Changing an antibody Fv at its interface with the protease Prp

The target was the ribosomal processing cysteine protease Prp from Eubacteriales: MTTARFFTTGSRIDAVEVTGHAGYAEEGEDIVCAAVSANLDLTSCLLADVLGLDIKTEVDDEQARIRIELPKKLDEADEMQAQNALDALMLYFVNLKARYQDFIEVMEV

The starting antibody Fv had these heavy and light chains: VH: QVQLVQSGAEVKKPGASVKVSCKASGYTSTSLPMHWVRQAPGQGLEWMGYIIFKNGETKYNEKFKGKATMTSDTSASTAYMELSSLRSDDTAVYYCAREFIWVTAMFYWGQGTTVTVSS VL: DIVMTQSPSTLSASVGDRVTITCKASQSIGNKVAWYQQKPGKAPKLLISDRGLKRSGVPSRFSGSGSGTEFTLTISSLQPDDFATYFCQQHFVYPWTFGQGTKLEIK

Predicted complex (target, then binder):
């Protein structure tokens, strides 16, 4: 089971954290993991490389966890673009859940 | 906890073959690559290629095509690499390594298998 | 094949020093760099991937930066446990390739 947690303050998405199973993978889980990995990488490239934001990224391989966190404060243009990116990521994971219910959960925290 | 446990050290004569094994436990996704990396004495690291347990797909660094043959036994969670027609410059430590589920970097490494080729 | 060129090959430093190791790629690799630490007789250990993606348990004094063709690994305040050989690696395109290594020695 892959779990995506979107950490918010009010309407602002501050961070996304994805955890997976540190065990056996079923075929449906492999498809979900590949899709999640690709979209996390795309989102990270947009935030860090295209927008130039000083994002914080951490991996905990024992918990199969990856976390991407925005800077606490951004200028208005960067806030808008960062929130659009994270909203798109969240919508993508929601759509993925609709197809693969048994393999992914999406939550706002 | 993910572990990669490799077979023990081997001493071989030139012209022989050797088969190194790498058994994975704790994390057994069959769709992620198992990589092989070599390190000659006192030297850097060289990526040799990968195998995917699920379908047997391999990719070789061109440098090692014809030298290395990668196979796997999915039911035993074990990857193998055979080195043929050994020469003294094949003396190295051979590592298996595996990617993490979210990132293509090699997070998990076996302890290494020392292969020594000497007359 | 993408050539990864590390500098310096050997670095002598004292505990508490700030050290920087540079890796240059022969062509753009985006952010697809990884940094490994290796101690004698041990397998390499991943520290940082994708310029700044830090593995859990890696001390905060380690940081990675750069993109495109030039990448750095920085240790902000060197500790005794940090004396080792460090390798950069590109994982952008096959064959994956490593830098030649930087041996960090006690001064």
């Amino acid at each position: 089971m892959t779990t995506a947690r979107f950490f918010t303050t009010g309407s602002r998405i501050d961070a996304v954290e994805v955890t997976g199973h540190a065990g056996y993978a079923e075929e449906g889980e492999d498809i979900v993991c590949a899709a999640v990995s690709a979209n996390l990488d795309l989102t990270s490239c947009l935030l860090a490389d295209v927008l130039g934001l000083d994002i914080k990224t951490e991996v905990d391989d024992e918990q199969a966890r990856i976390r991407i966190e925005l800077p606490k404060k951004l200028d208005e243009a960067d806030e808008m673009q960062a929130q659009n990116a994270l909203d798109a990521l969240m919508l993508y994971f929601v759509n993925l859940k609709a197809r693969y219910q048994d393999f992914i959960e999406v939550m706002e925290v | 906890q993910v572990q990669l446990v490799q077979s023990g050290a081997e001493v071989k004569k030139p012209g022989a073959s050797v088969k190194v094994s790498c058994k994975a436990s704790g994390y057994t996704s069959t769709s992620l690559p198992m990589h092989w990396v070599r390190q000659a004495p006192g030297q850097g690291l060289e990526w040799m290629g990968y195998i995917i347990f699920k379908n047997g797909e391999t990719k070789y660094n061109e440098k090692f095509k014809g030298k290395a043959t990668m196979t796997s036994d999915t039911s035993a969670s074990t990857a193998y690499m055979e080195l043929s027609s050994l020469r003294s410059d094949d003396t190295a430590v051979y590592y298996c390594a595996r990617e993490f589920i979210w990132v293509t970097a090699m997070f998990y490494w076996g302890q290494g298998t020392t292969v020594t080729v000497s007359s | 094949d993408i050539v990864m060129t590390q500098s310096p090959s050997t670095l002598s430093a004292s505990v508490g020093d700030r050290v920087t190791i540079t890796c240059k790629a022969s062509q753009s690799i985006g952010n697809k760099v990884a940094w490994y630490q290796q101690k004698p007789g041990k397998a390499p250990k991943l520290l940082i991937s994708d310029r700044g993606l830090k593995r859990s348990g890696v001390p905060s004094r380690f940081s990675g930066s750069g993109s495109g063709t030039e990448f750095t690994l920085t240790i902000s305040s060197l500790q005794p446990d940090d004396f080792a050989t460090y390798f950069c690696q590109q994982h952008f395109v096959y064959p994956w390739t490593f830098g030649q290594g930087t041996k960090l020695e006690i001064k």

The site combined a helical stretch of the target, including Cys33, Val36 and Ser37, with strands carrying Thr57, Val59 and Ile66. Heavy Phe100, Ile101 and Trp102 in CDR-H3 packed across this surface, while light CDR-L2 formed backbone hydrogen bonds with target Val59. Target Asp30, Asp41, Asp49 and Asp61 offered acidic partners for polar and basic side chains.

Binder residues are labelled heavy or light, and numbering is sequential along each chain rather than by an antibody scheme. Nothing was measured; all structures and outcomes were computed predictions. Each candidate was built from, and compared with, the best design so far, called the working design.

Light L53A on the target: a predicted improvement. In CDR-L2, leucine had packed against target Thr57 and Val59, whereas alanine reached only Thr57. A smaller side chain may have let the loop settle more comfortably against the strand. The change entered the working design.

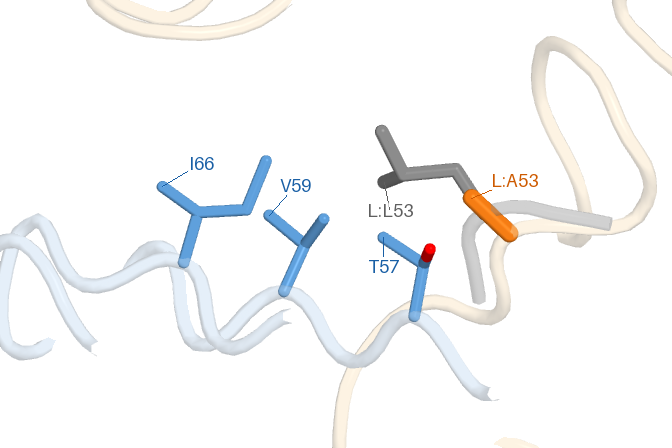
Light L53A, with the old side chain in gray, the new one in orange, and target Thr57, Val59 and Ile66 in blue. These views use one predicted model apiece and draw its polar contacts as dashes; some don't hold up in repeat predictions, and the text doesn't count them.

Heavy T28W + F100W + Y108K pushed predicted binding downward. Heavy Trp28 leaned on target Tyr24 in place of a backbone bond to Ala22, and heavy Trp100 added target Asp60 to the old ring's contacts. Heavy Tyr108 had packed against target Asp61 and bonded to its backbone, but lysine found no lasting partner, despite its complementary charge. The changes could not be judged separately, and none was kept.

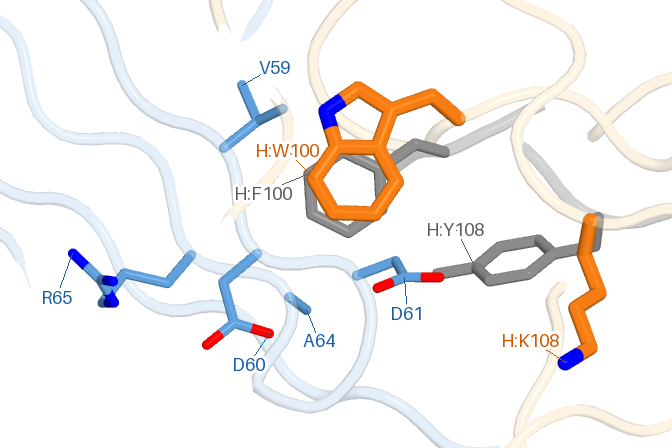
Heavy F100W and Y108K beside target Val59, Asp60, Asp61 and Ala64.

The computed effect of heavy V103I + light N31H + light K54T was that binding got stronger. Heavy Ile103 rested on target Ile66, which valine had only grazed. Light His31 in CDR-L1 kept the hydrogen bond to target Asp49 and added packing there. Light Thr54 retained the backbone pairing with target Thr57 and Val59, while its hydroxyl bonded to the Thr57 backbone. Any of these could have helped, and all three were carried forward.

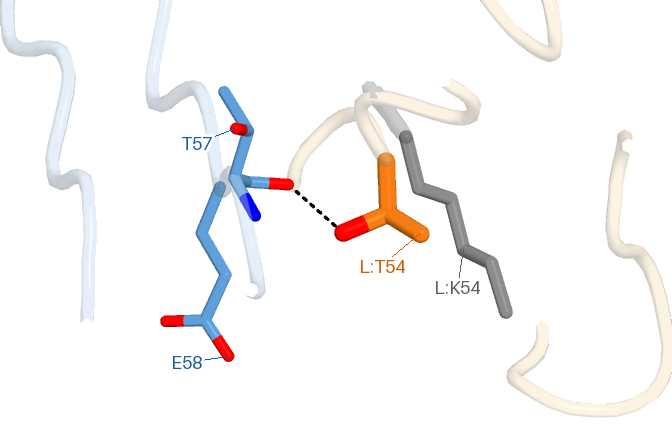
Light K54T beside target Thr57 and Glu58.

In the heavy F100N candidate, the modelled interaction with the target was weakened. Phenylalanine had covered target Val59, Asp61 and Ala64, but the small, polar asparagine merely brushed Val59. Neighbouring contacts shifted too, with heavy Trp102 losing target Thr2 and Cys33. The ring probably both covered this patch and positioned the loop, and it stayed.

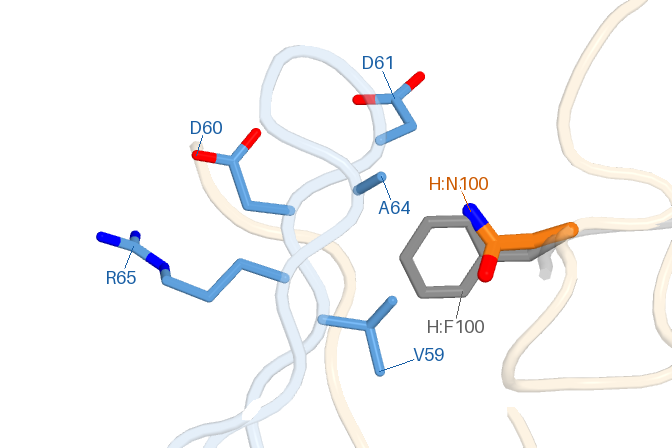
Heavy F100N beside target Val59, Asp61 and Ala64.

Heavy Y27T + heavy F100Y + light R55H on the target: a large predicted impairment. Heavy Thr27 added contact with target Gly23, and heavy Tyr100 kept the ring packing while bonding to the backbone of target Asp60 and Arg65. However, light His55 lay against target Val59 without arginine's salt bridge to Asp61. That loss may have outweighed the new bonds, though it was not tested alone. The candidate was dropped.

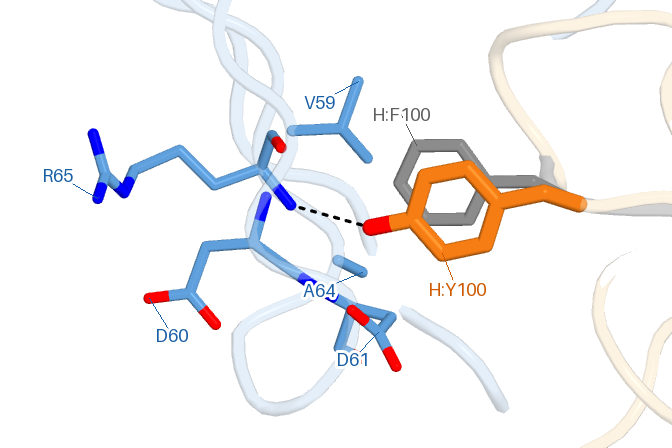
Heavy F100Y beside target Val59, Asp60, Asp61 and Arg65.

Heavy S29F + heavy G56S + light G52S moved predicted binding upward. In CDR-H1, heavy Phe29 replaced a serine that hardly met the target and packed against target Tyr24, a natural pairing of aromatic rings. Heavy Ser56 made no lasting contact, and light Ser52 only skimmed target Ile55 and Thr57. Nearby, light His31 gained packing with target Ser44, Cys45 and Ala48, while light Arg51 lost its salt bridges. Credit could not be divided, and the whole set joined the working design.

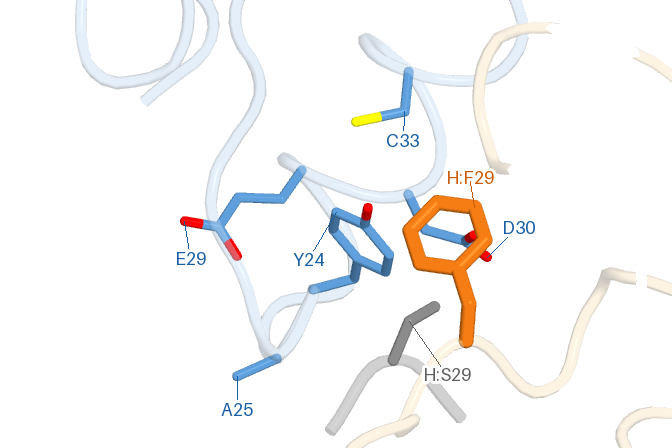
Heavy S29F beside target Tyr24, Ala25 and Asp30.

The expected effect of heavy I101L was that binding got much weaker. Both isomers touched target Cys33 and made a backbone hydrogen bond to Ser37, so their own contacts did not explain the result. Elsewhere, heavy Trp102 exchanged some partners and light Asp50 came close to the like-charged target Asp41. Moving the side chain's branch point may have disturbed the wider fit. Isoleucine was retained.

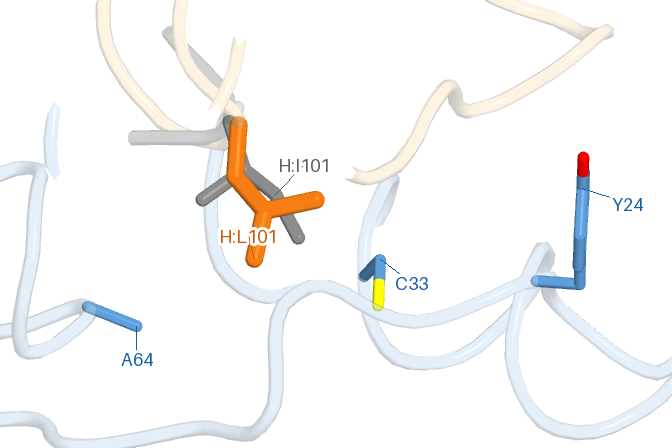
Heavy I101L beside target Tyr24, Cys33 and Ala64.

In the heavy F100N + light A53L + light T54K candidate, the predicted interaction was greatly weakened. Heavy Asn100 again made only glancing contact. Light Leu53 touched more of the target than alanine had, but light Lys54 lacked the hydroxyl bond to target Thr57. Undoing those earlier light changes may have compounded the loss of the ring, and the working design stood.

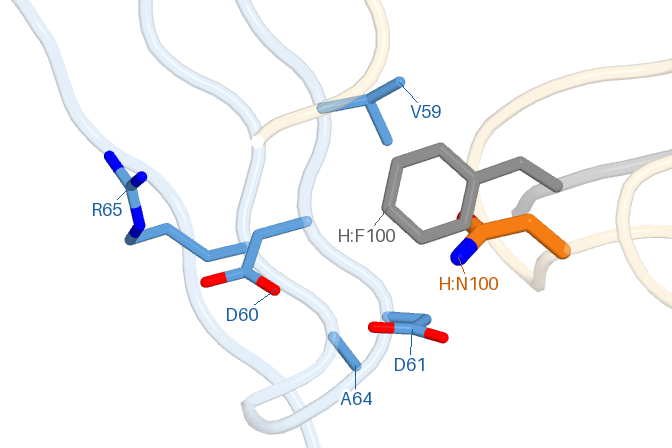
Heavy F100N near target Val59, Asp60, Asp61 and Ala64.

Heavy F100N + I101P + I103V on the target: a severe impairment in the prediction. Besides losing the aromatic ring, the loop gave up its backbone bond to target Ser37, plausibly because proline restricts backbone shape and has no amide hydrogen. Heavy Pro101 met target Ala64 instead of Cys33, and heavy Val103 met target Val59 instead of Ile66. None of this was adopted.

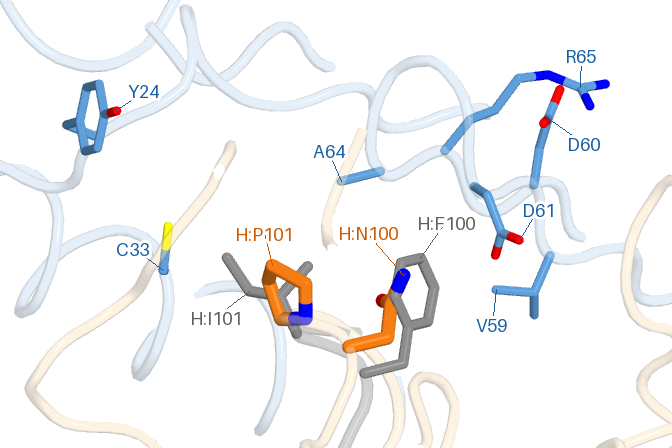
Heavy F100N and I101P among target Cys33, Val59, Asp60 and Ala64.

Heavy F100N + heavy I101P + light A53L drove expected binding sharply downward. No reliable bound arrangement emerged, so new contacts could not be read. The replaced residues had engaged target Cys33, Ser37, Thr57 and Val59, suggesting that the hold on both helix and strand suffered. The candidate was set aside.

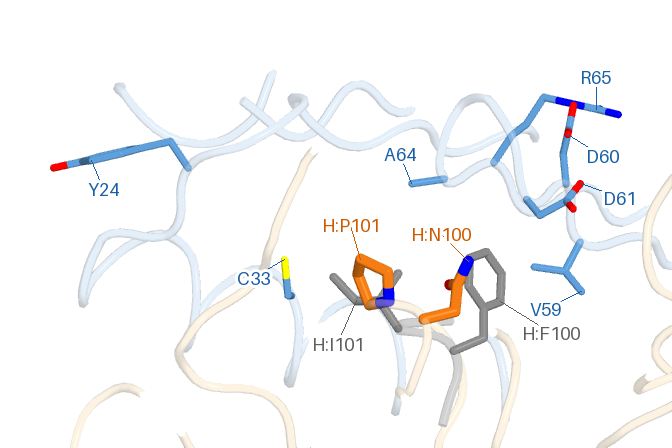
Heavy F100N and I101P with target Tyr24, Cys33, Val59 and Asp61.

The predicted effect of heavy K54H + light H31M + light R55L was far weaker binding. Heavy Lys54 in CDR-H2 had formed a salt bridge with target Asp30, and light Arg55 another with target Asp61; both disappeared. Light Met31 also kept little of histidine's contact with the target helix. Removing positive charges probably suited this acidic site poorly, though no change was isolated. All three were discarded.

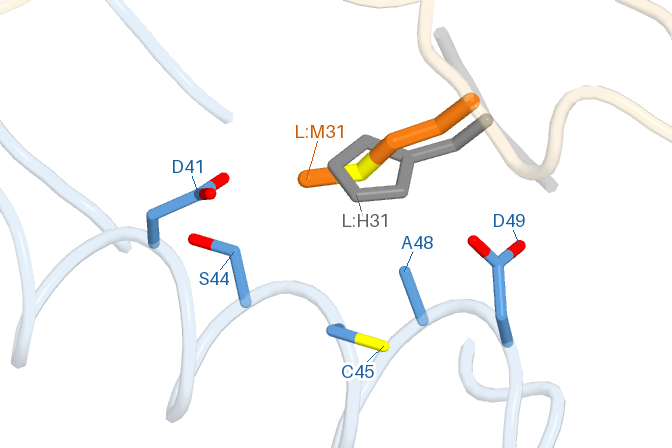
Light H31M beside target Ser44, Cys45, Ala48 and Asp49.

In the heavy W102Y candidate, the modelled interaction was roughly preserved. Tyrosine still packed against target Val18, Val36, Ser37, Leu40 and Ile66, but lacked tryptophan's contacts with Thr2, Cys33 and Arg65 and its bond to the Ala64 backbone. Filling this largely hydrophobic pocket with a ring seemed to matter more than that bond. Without a gain, tryptophan stayed.

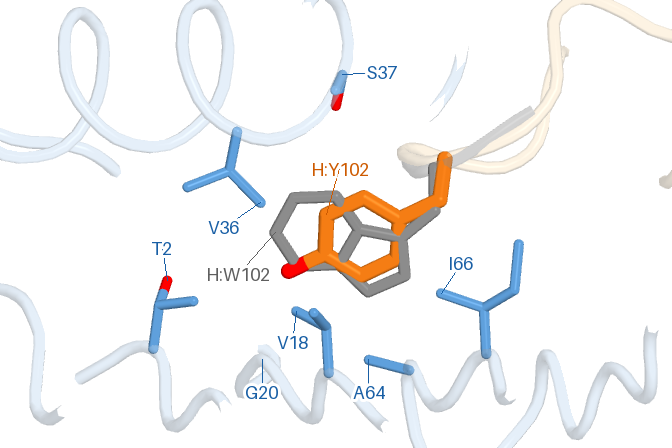
Heavy W102Y among target Val18, Val36, Ser37, Ala64 and Ile66.

Heavy W102I + heavy I103Y + light T54K on the target: a large computed impairment. The Fv could not be placed with confidence. The changes removed the pocket's ring, enlarged the side chain next to target Ile66 and took away the hydroxyl that had bonded to target Thr57. Any might have contributed, and the working design was unchanged.

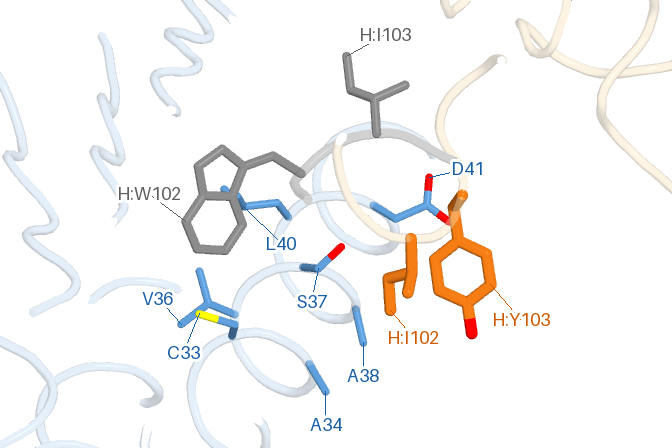
Heavy W102I and I103Y, laid onto the earlier design's pose, with target Cys33, Val36, Ser37 and Leu40.

Basically, light T54I pushed predicted binding downward. Backbone pairing with target Thr57 and Val59 survived, but the side-chain hydrogen bond was lost, and light Asp50 again approached target Asp41. Isoleucine shares threonine's branching without its hydroxyl, which pointed to that group as the useful feature. Threonine was kept.

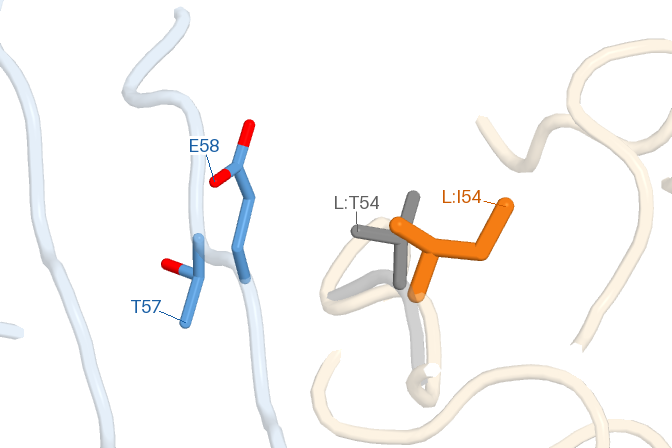
Light T54I beside target Thr57 and Glu58.

The expected effect of heavy F29Y + heavy W102I + light S56H was much weaker binding. The complex was too uncertain for its contacts to be interpreted. Heavy Phe29 had rested on target Tyr24, and light Ser56 had engaged target Val59 and Asp60. Both candidates containing heavy W102I fared badly, making the missing ring a reasonable but unproven suspect. These changes were left out.

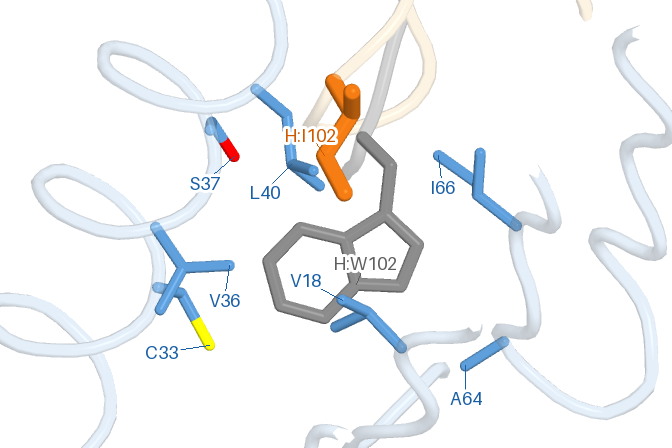
Heavy W102I with target Val18, Val36, Leu40 and Ile66.

The best design overall carried heavy S29F + G56S + V103I and light N31H + G52S + L53A + K54T. It was predicted to bind far better than the start, with a confidently modelled interface.

Its sequences were: VH: QVQLVQSGAEVKKPGASVKVSCKASGYTFTSLPMHWVRQAPGQGLEWMGYIIFKNSETKYNEKFKGKATMTSDTSASTAYMELSSLRSDDTAVYYCAREFIWITAMFYWGQGTTVTVSS VL: DIVMTQSPSTLSASVGDRVTITCKASQSIGHKVAWYQQKPGKAPKLLISDRSATRSGVPSRFSGSGSGTEFTLTISSLQPDDFATYFCQQHFVYPWTFGQGTKLEIK

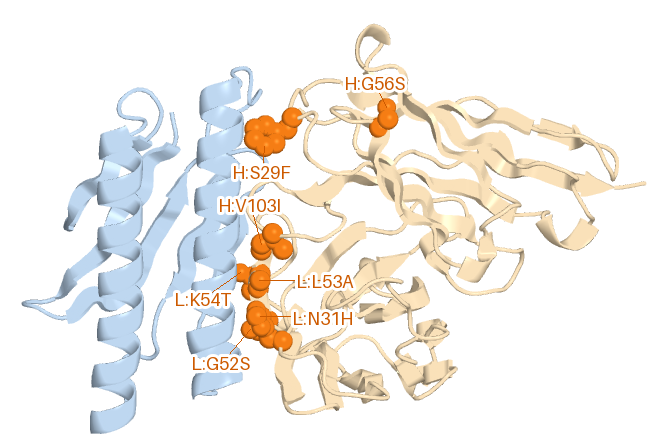
The final complex, with the target in pale blue, the binder in pale orange, and side chains differing from the start as orange spheres.

Against Prp, the predictions favored a hydrophobic CDR-H3: heavy Phe100 over target Val59 and Ala64, heavy Ile101 against target Cys33, and tryptophan or tyrosine at heavy 102 in the pocket. Along the target strand, they favored a small light Ala53 and a hydrogen-bonding light Thr54. Grouped changes gave less direct support to heavy Phe29, heavy Ile103 and light His31, and to basic heavy Lys54 and light Arg55 opposite target Asp30 and Asp61. The predictions argued against asparagine at heavy 100, even the conservative leucine at heavy 101, and losing the hydroxyl at light 54. More tentatively, they disfavored proline at heavy 101, isoleucine at heavy 102, and giving up those two salt bridges.